The target is an AraC family transcriptional regulator from Chryseobacterium.

Target sequence: MEKFRISAQDHIIRNVVECLHCSVFGQGFKEDWNYKLINECTIEFTLKEGKQIKIADIFWFGYFTATD

Starting minibinder sequence: SLLERLRKQLKSVADALFEPDADNEATLDAFLAKLKVIRAGYTEVIKEVDASGKLSEAEKRDKKRIARTQRNDAQVVIRPVRRRKRRLRKRKNN

Structure prediction before any mutation:
Amino acid sequence: MEKFRISAQDHIIRNVVECLHCSVFGQGFKEDWNYKLINECTIEFTLKEGKQIKIADIFWFGYFTATD
Amino acid sequence: SLLERLRKQLKSVADALFEPDADNEATLDAFLAKLKVIRAGYTEVIKEVDASGKLSEAEKRDKKRIARTQRNDAQVVIRPVRRRKRRLRKRKNN
Repeated sequence: MEKFRISAQDHIIRNVVECLHCSVFGQGFKEDWNYKLINECTIEFTLKEGKQIKIADIFWFGYFTATD
Repeated sequence: SLLERLRKQLKSVADALFEPDADNEATLDAFLAKLKVIRAGYTEVIKEVDASGKLSEAEKRDKKRIARTQRNDAQVVIRPVRRRKRRLRKRKNN
């Protein structure tokens, strides 16, 4: 089962969560990945059963979650 | 719903940009046209949500926030499509 964590400043994690809720590419990412907040600065993603890692999904999700 | 259809259409176009056969002017023109229609579709979603007699004010705010975010996603995807089209024109002119 594929799993990863992102740790960052709390405003970056909040932006990731906003993207998961609102963006085409965050909502699309949730079709294949579950997530949970470990704390204000760490989010964990777990690949859903039967899903495969798709490079395009990771690219677009990363692109739209980037902060200045 | 219209919001869900637009989301799926936008995602489909964005993913197609990773395919090798997307690197031609006619295909990029078609993608650009689709993206502009999708962007306009989100504006129509916002109008429909505003006009709803069935949604609470909180539901209206949330749906409009989502639609505005996704309209911006469409605008952002337009940029690399235009850039790739410009690169193809430069190769053709050489």

All structures and binding outcomes here are computed predictions, with no measurements behind them.

Is it correct to say that the binder mutation Y42R is predicted to improve on the starting design? No, this candidate underperforms by a wide margin. Y42, in binder helix 2, only grazes target V24, yet with arginine there the binder cannot be placed reliably. So slight a contact does not explain the loss, though a charge here may disturb the binder's own packing. The starting design remains the template, the best design so far, on which each candidate is built.

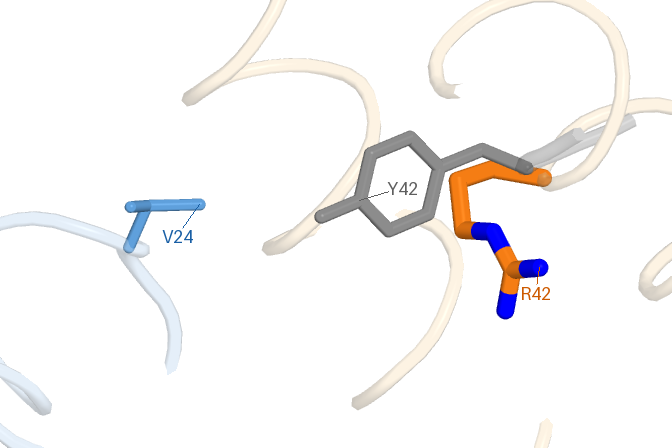
Y42R laid onto the template's pose near target V24, with the old side chain gray, the new one orange and the target's residues blue. These views use one predicted model apiece and draw its polar contacts as dashes; the text follows the consensus of the predictions, so the two can differ.

What consequence does L17A+I66R+P80I have for predicted binding? Essentially none, so the template stays. In helix 1, A17 gives up a faint touch on target W60. In helix 3, R66 rests on target C22 as isoleucine does, and I80 meets target Y63 where proline only brushes W60. Binder A14 also loses its hold on W60, so gains and losses may cancel.

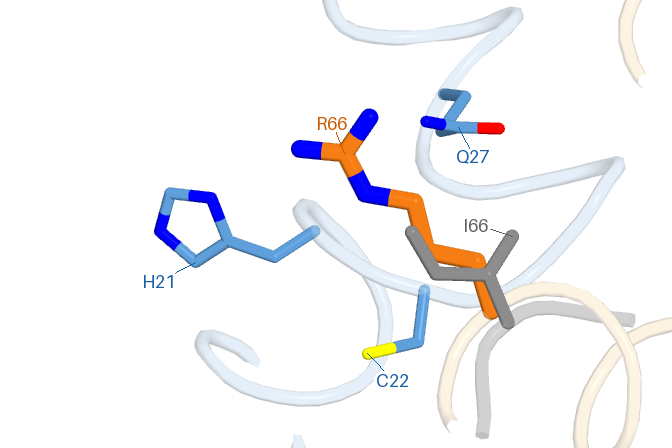
I66R with target H21, C22 and Q27.

Would A14G be a step backward for this binder? No, it is a predicted step forward, and the candidate becomes the template. A14, in helix 1, packs against target F25 and W60 and forms a backbone hydrogen bond to W60. Glycine keeps only the bond, while binder L10 gains target F25 and binder F18 gains target I55. Removing the methyl group may let the helix settle closer against the target's aromatic rings.

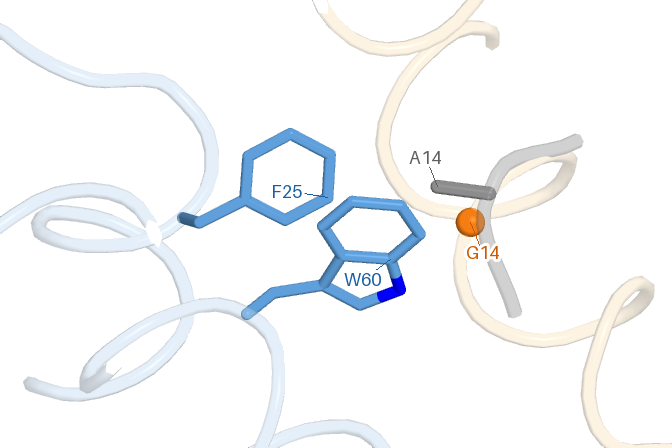
A14G with target F25 and W60.

Which better describes R7T+L10I+F18M: a stronger binder than the template, or a weaker one? A far weaker one, by prediction, and it is dropped. All three mutations lie in helix 1. T7 still touches target V24 but loses arginine's packing on target Q27 and its salt bridge to target E31. I10 keeps leucine's partners, and M18 loses target I55. The missing charge pair may contribute, but no mutation is tested alone here.

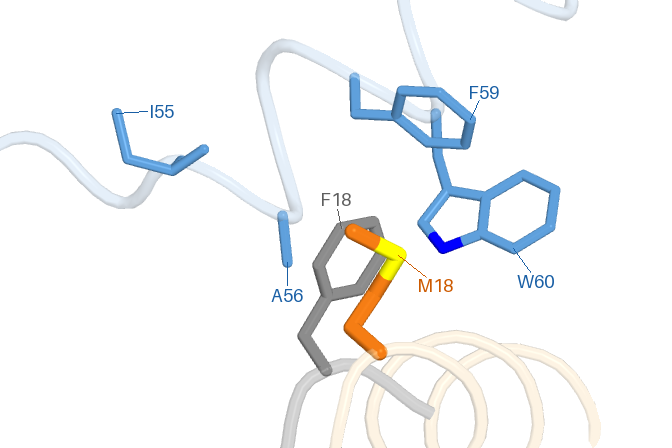
F18M with target I55, A56, F59 and W60.

Does R61K+R65K+P80F raise predicted binding? It does, and all three helix 3 mutations enter the template. Position 61 stays clear of the target, while K65 preserves the salt bridge to target E18 and adds packing on target C22. Where proline only skims target W60, F80 lies against F59, W60 and Y63. A large hydrophobic side chain plausibly suits this aromatic patch, and removing proline may steady the helix, though the credit belongs to the set.

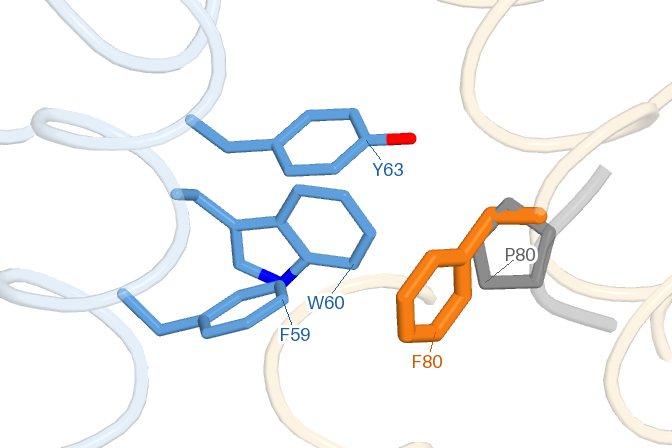
P80F with target F59, W60 and Y63.

How does L3H+V37T+R87A change affinity for the target? It is expected to leave it about unchanged, and the template is kept. These mutations fall in helices 1, 2 and 3 respectively, and none of the positions holds a lasting target contact before or after. The interface shifts only a little, consistent with sites that tolerate these replacements.

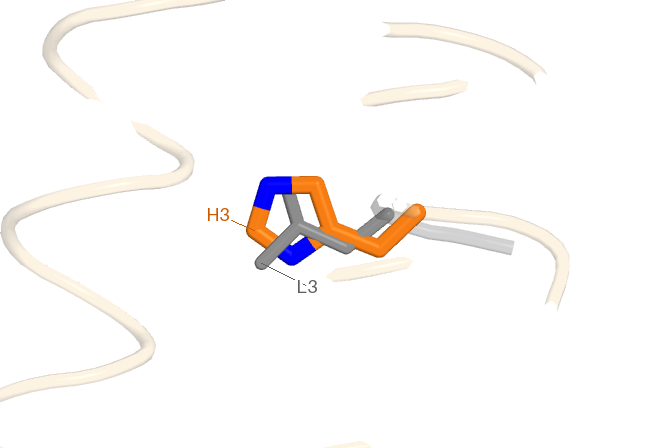
L3H, with no target residue near enough to be drawn.

Is it correct to say that G14A+F18M+F80I outperforms the template? No, predicted performance is on par, and the mutations are not adopted. A14 regains packing on target F25 and W60, and M18 covers target A56, F59 and W60 just as phenylalanine does. I80 keeps target W60 and Y63 but misses F59. In this combination, other sizeable hydrophobic side chains seem able to stand in for both binder rings.

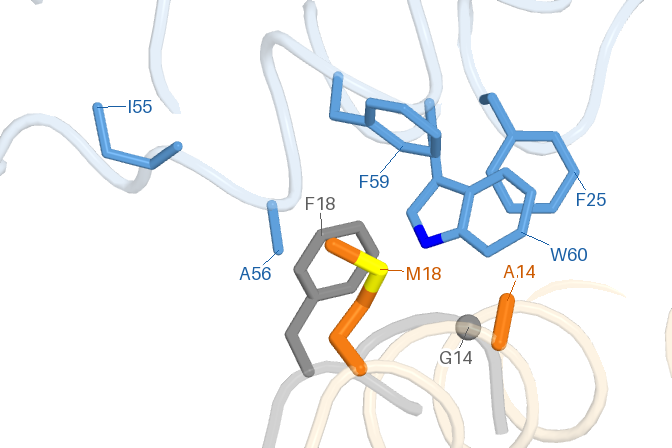
F18M and G14A with target F25, I55, A56, F59 and W60.

What consequence does K11H+G14A+F80R have for binding? Predicted binding becomes weaker, so the template stands. In helix 1, H11 replaces lysine's salt bridge to target D57 with a hydrogen bond, and A14 again leans on target F25 and W60. R80 retains target W60 but loses F59 and Y63. A charged group probably suits that aromatic patch poorly, although the lost salt bridge could matter too.

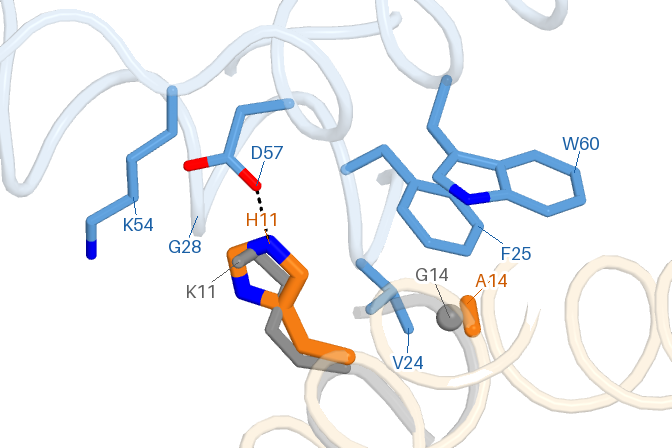
K11H and G14A with target V24, F25, G28, K54, D57 and W60.

Would I66L+D73I+F80M be a step backward? Yes, modelled binding worsens greatly, and the candidate is set aside. D73, in helix 3, hydrogen bonds to target S23 and to the backbone of target V24. Isoleucine packs in the same place but can make neither bond. L66 settles onto target C22, M80 loses target F59, and the salt bridge from binder K65 to target E18 disappears. The loss of aspartate's polar anchoring is a likely cause, though not an isolated one.

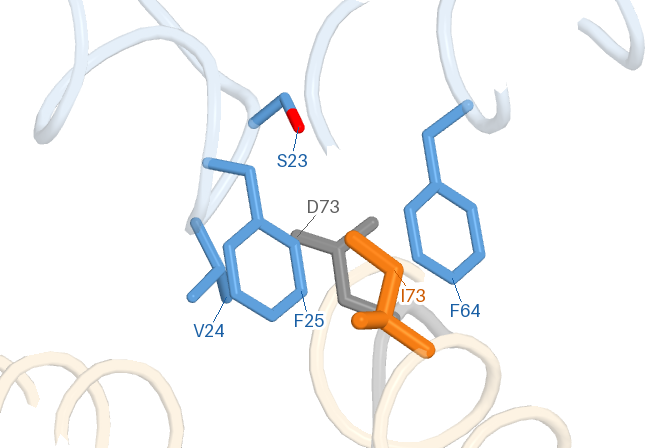
D73I with target S23, V24, F25 and F64.

Is K11L+K65R+D73F a stronger binder than the template, or a weaker one? It is predicted to be much weaker and is not kept. No dependable bound arrangement emerges, so only the old contacts offer clues. Leucine cannot reproduce K11's salt bridge to target D57, nor phenylalanine D73's hydrogen bonds to target S23 and V24. R65 seems less suspect, since it pairs with target E18 in the starting design.

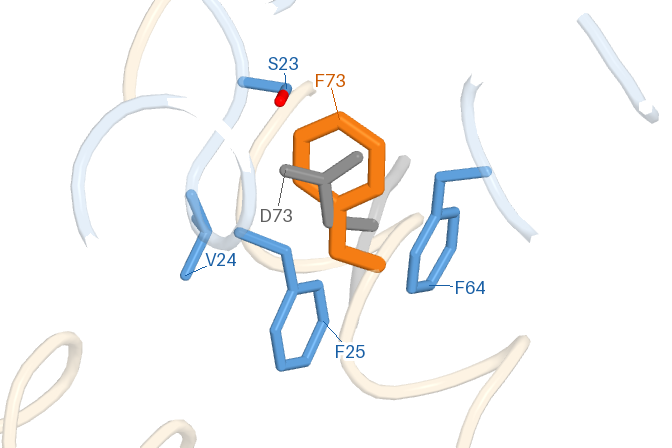
D73F with target S23, V24, F25 and F64.

Does K11S+D15L+F18G raise binding? It doesn't; it lowers predicted binding sharply, leaving the template in place. S11 loses the salt bridge to target D57 and hardly reaches target F25. L15 removes a negative charge near D57 but makes little contact, and G18 gives up all packing on target A56, F59 and W60. Together the mutations probably strip helix 1 of much of its grip.

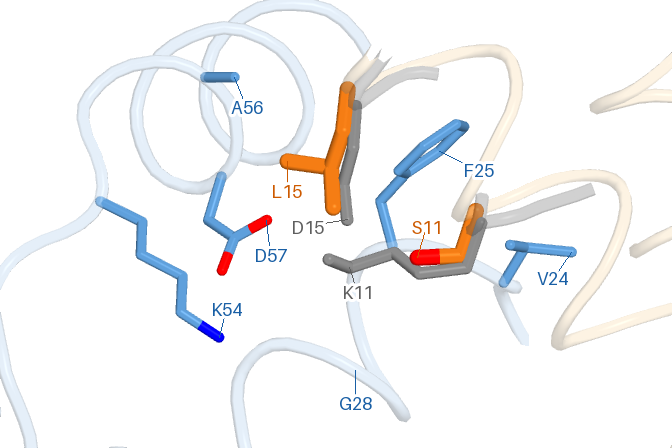
K11S and D15L with target V24, F25, G28, K54, A56 and D57.

How does A16G+D62E+L88V change affinity? It is predicted to raise it, and this candidate becomes the template. Position 16 in helix 1 and positions 62 and 88 in helix 3 make no stable target contact in either form. Elsewhere, binder L17 now packs against target W60, I66 against target C22, and D73 against target F25. The benefit appears indirect, perhaps a small adjustment of the helices, and the contacts do not show which mutation brings it about.

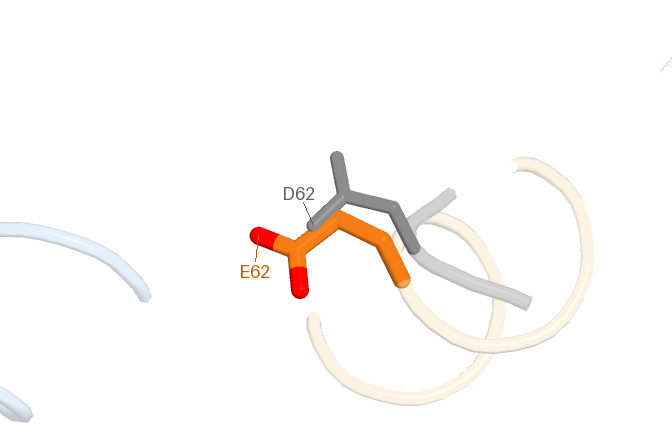
D62E, with no target residue close enough to appear.

Is it correct to say that L10V outperforms the template? No, it underperforms badly in the prediction and is discarded. L10 rests against target V24, whereas the valine candidate has no trustworthy placement on the target. Valine is also hydrophobic, but it branches right beside the backbone and favors helices less. Either property could upset the fit of helix 1.

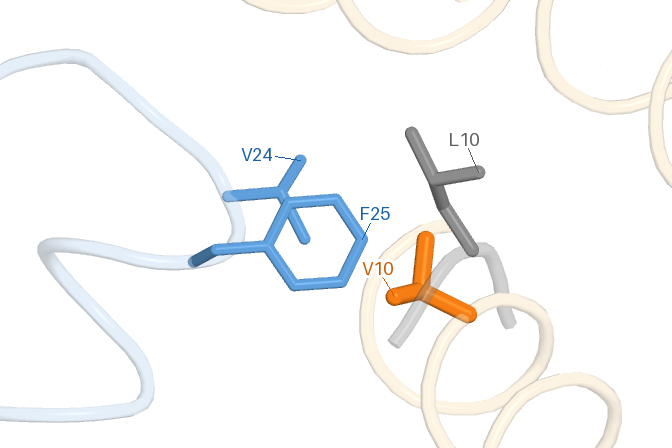
L10V laid onto the template's pose, with target V24 and F25.

What consequence does L10F+G14D+D73E have for binding? Computed binding becomes far weaker, and the template is unchanged. The complex is too uncertain for new contacts to be read. F10 adds bulk where leucine meets target V24, and D14 puts a charge beside target W60. E73 keeps its charge but may be too long for aspartate's bonds to target S23 and V24. Any of these could be responsible.

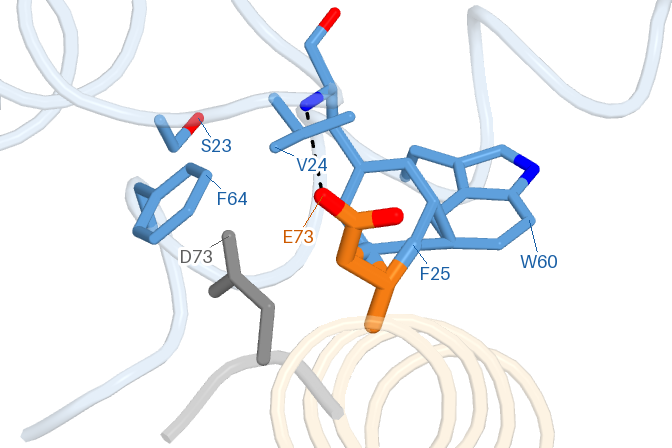
D73E with target S23, V24, F25, W60 and F64.

Would K11L+L17R+F80M be a step backward? Yes, a large one in predicted binding, so it is not carried forward. L11 packs against target V24, F25 and G28 but forfeits the salt bridge to target D57. R17 still touches target W60, now bringing a charge to it, and M80 retains phenylalanine's partners. Extra hydrophobic contact at position 11 may be a poor trade for the charge pair, though the other mutations could share the blame.

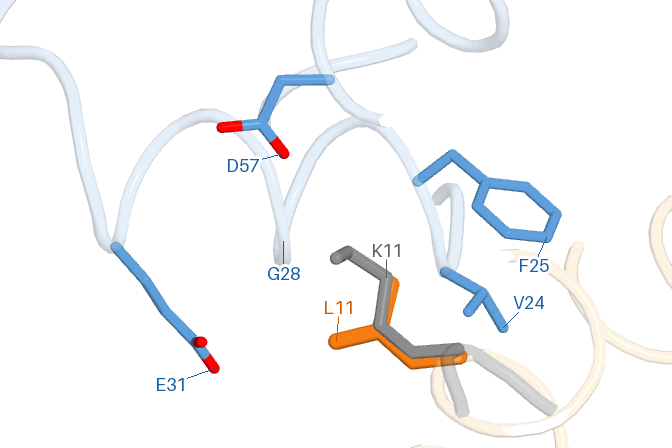
K11L with target V24, F25, G28, E31 and D57.

Which better describes L3Y+G14L+E62D: stronger than the template, or weaker? Far weaker, as modelled, and the template holds. From previously idle positions, Y3 gains a hydrogen bond to target Q27 and D62 gains one to target H21. L14 adds packing on target F25 and W60, but binder R7 comes away from target V24 and Q27, and binder K11 from F25. Bulk at position 14 may prop helix 1 away from the surface, so that new contacts come at the cost of old ones.

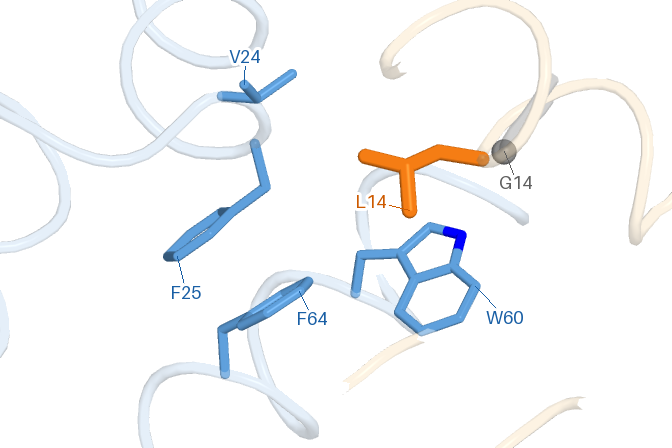
G14L with target V24, F25, W60 and F64.

Does D15I raise binding? It doesn't; predicted binding falls steeply, and D15 stays. This helix 1 aspartate sits near target D57, so removing its charge might seem helpful. Yet isoleucine scarcely reaches target A56 and D57. Binder K11 switches its salt bridge from target D57 to E31, and binder L17 loses target W60. D15 may help to position its neighbors, which would outweigh the apparent repulsion.

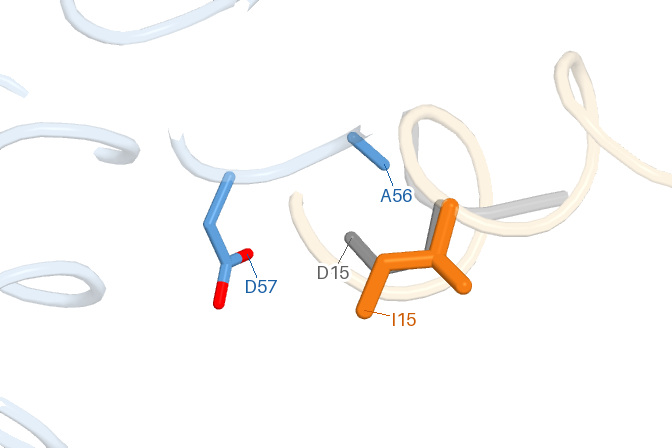
D15I with target A56 and D57.

How does L10I change affinity? It is expected to lower it greatly, so leucine is retained. L10 packs against target V24, but with isoleucine no convincing complex forms in the prediction. The two side chains are equal in size, which points to shape or helix preference. Like valine, isoleucine branches next to the backbone, and this position appears not to tolerate that.

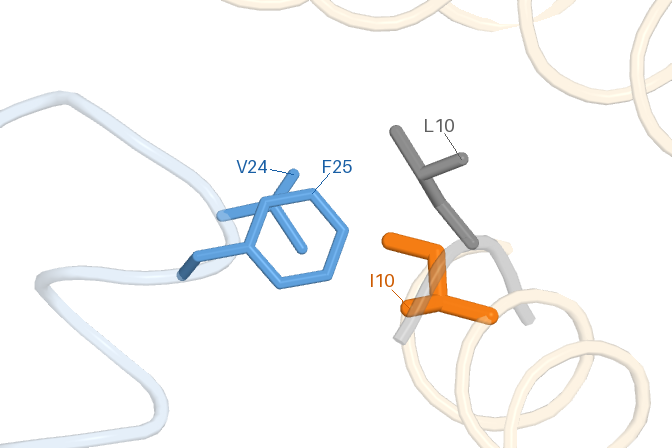
L10I laid onto the template's pose, with target V24 and F25.

Is it correct to say that L17D+F18L+I66K outperforms the template? No, it is predicted to fall far short and is dropped. In the template, L17 touches target W60, F18 spans target I55, A56, F59 and W60, and I66 meets target C22. The candidate has no reliable bound position. Placing charges at two hydrophobic contacts while shrinking another plausibly explains this, but the effects cannot be separated.

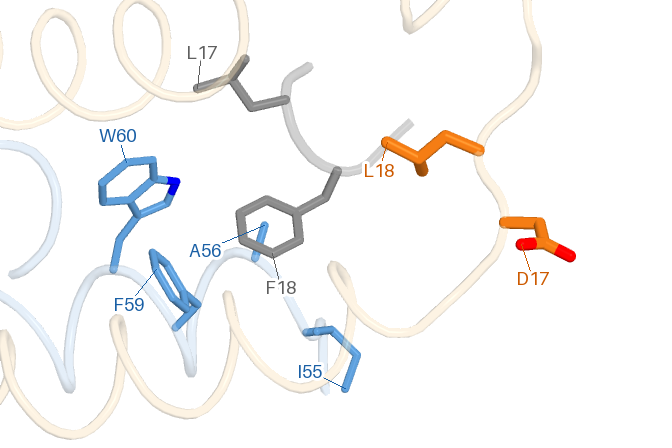
F18L and L17D laid onto the template's pose, with target I55, A56, F59 and W60.

The best design overall carries A14G+A16G+R61K+D62E+R65K+P80F+L88V. It is predicted to bind far better than the starting design, and its interface is modelled with confidence.

Final sequence: SLLERLRKQLKSVGDGLFEPDADNEATLDAFLAKLKVIRAGYTEVIKEVDASGKLSEAEKKEKKKIARTQRNDAQVVIRFVRRRKRRVRKRKNN

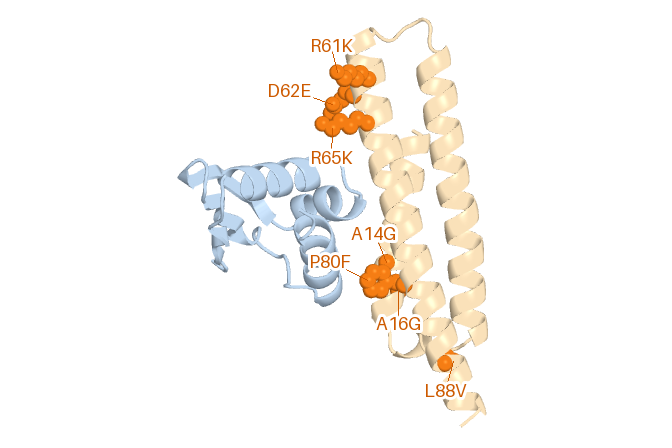
The whole final complex, with the target pale blue, the binder pale orange and the side chains that differ from the start as orange spheres.

The predictions favor a binder that uses helices 1 and 3 to cover the target's hydrophobic surface around V24, F25, F59, W60, Y63 and F64. On binder helix 1, they favor leucine at position 10, glycine at 14 and hydrophobic side chains at 17 and 18. Positive side chains at 7 and 11 pair with target E31 and D57, and aspartate at 15 is preferred to isoleucine despite the like charge nearby.

On binder helix 3, they favor aspartate at 73 for hydrogen bonds to target S23 and the V24 backbone. Binder Q70 adds hydrogen bonds to target C22 and Q27, a positive side chain at 65 pairs with target E18, and I66 and T69 cover target C22. Binder V76, V77 and a large hydrophobic residue at 80, phenylalanine in the best design, meet the aromatic patch. Positions 69, 70, 76 and 77 are never mutated, so their roles rest on modelled contacts alone.

The clearest things to avoid, each predicted to be very damaging alone, are valine or isoleucine at binder position 10, isoleucine at 15 and arginine at 42. Combined mutations also argue, less directly, against replacing D73, giving up the salt bridges at 7 and 11, putting bulk or charge at 14, removing the side chain at 18, and placing charges at 17 or 80.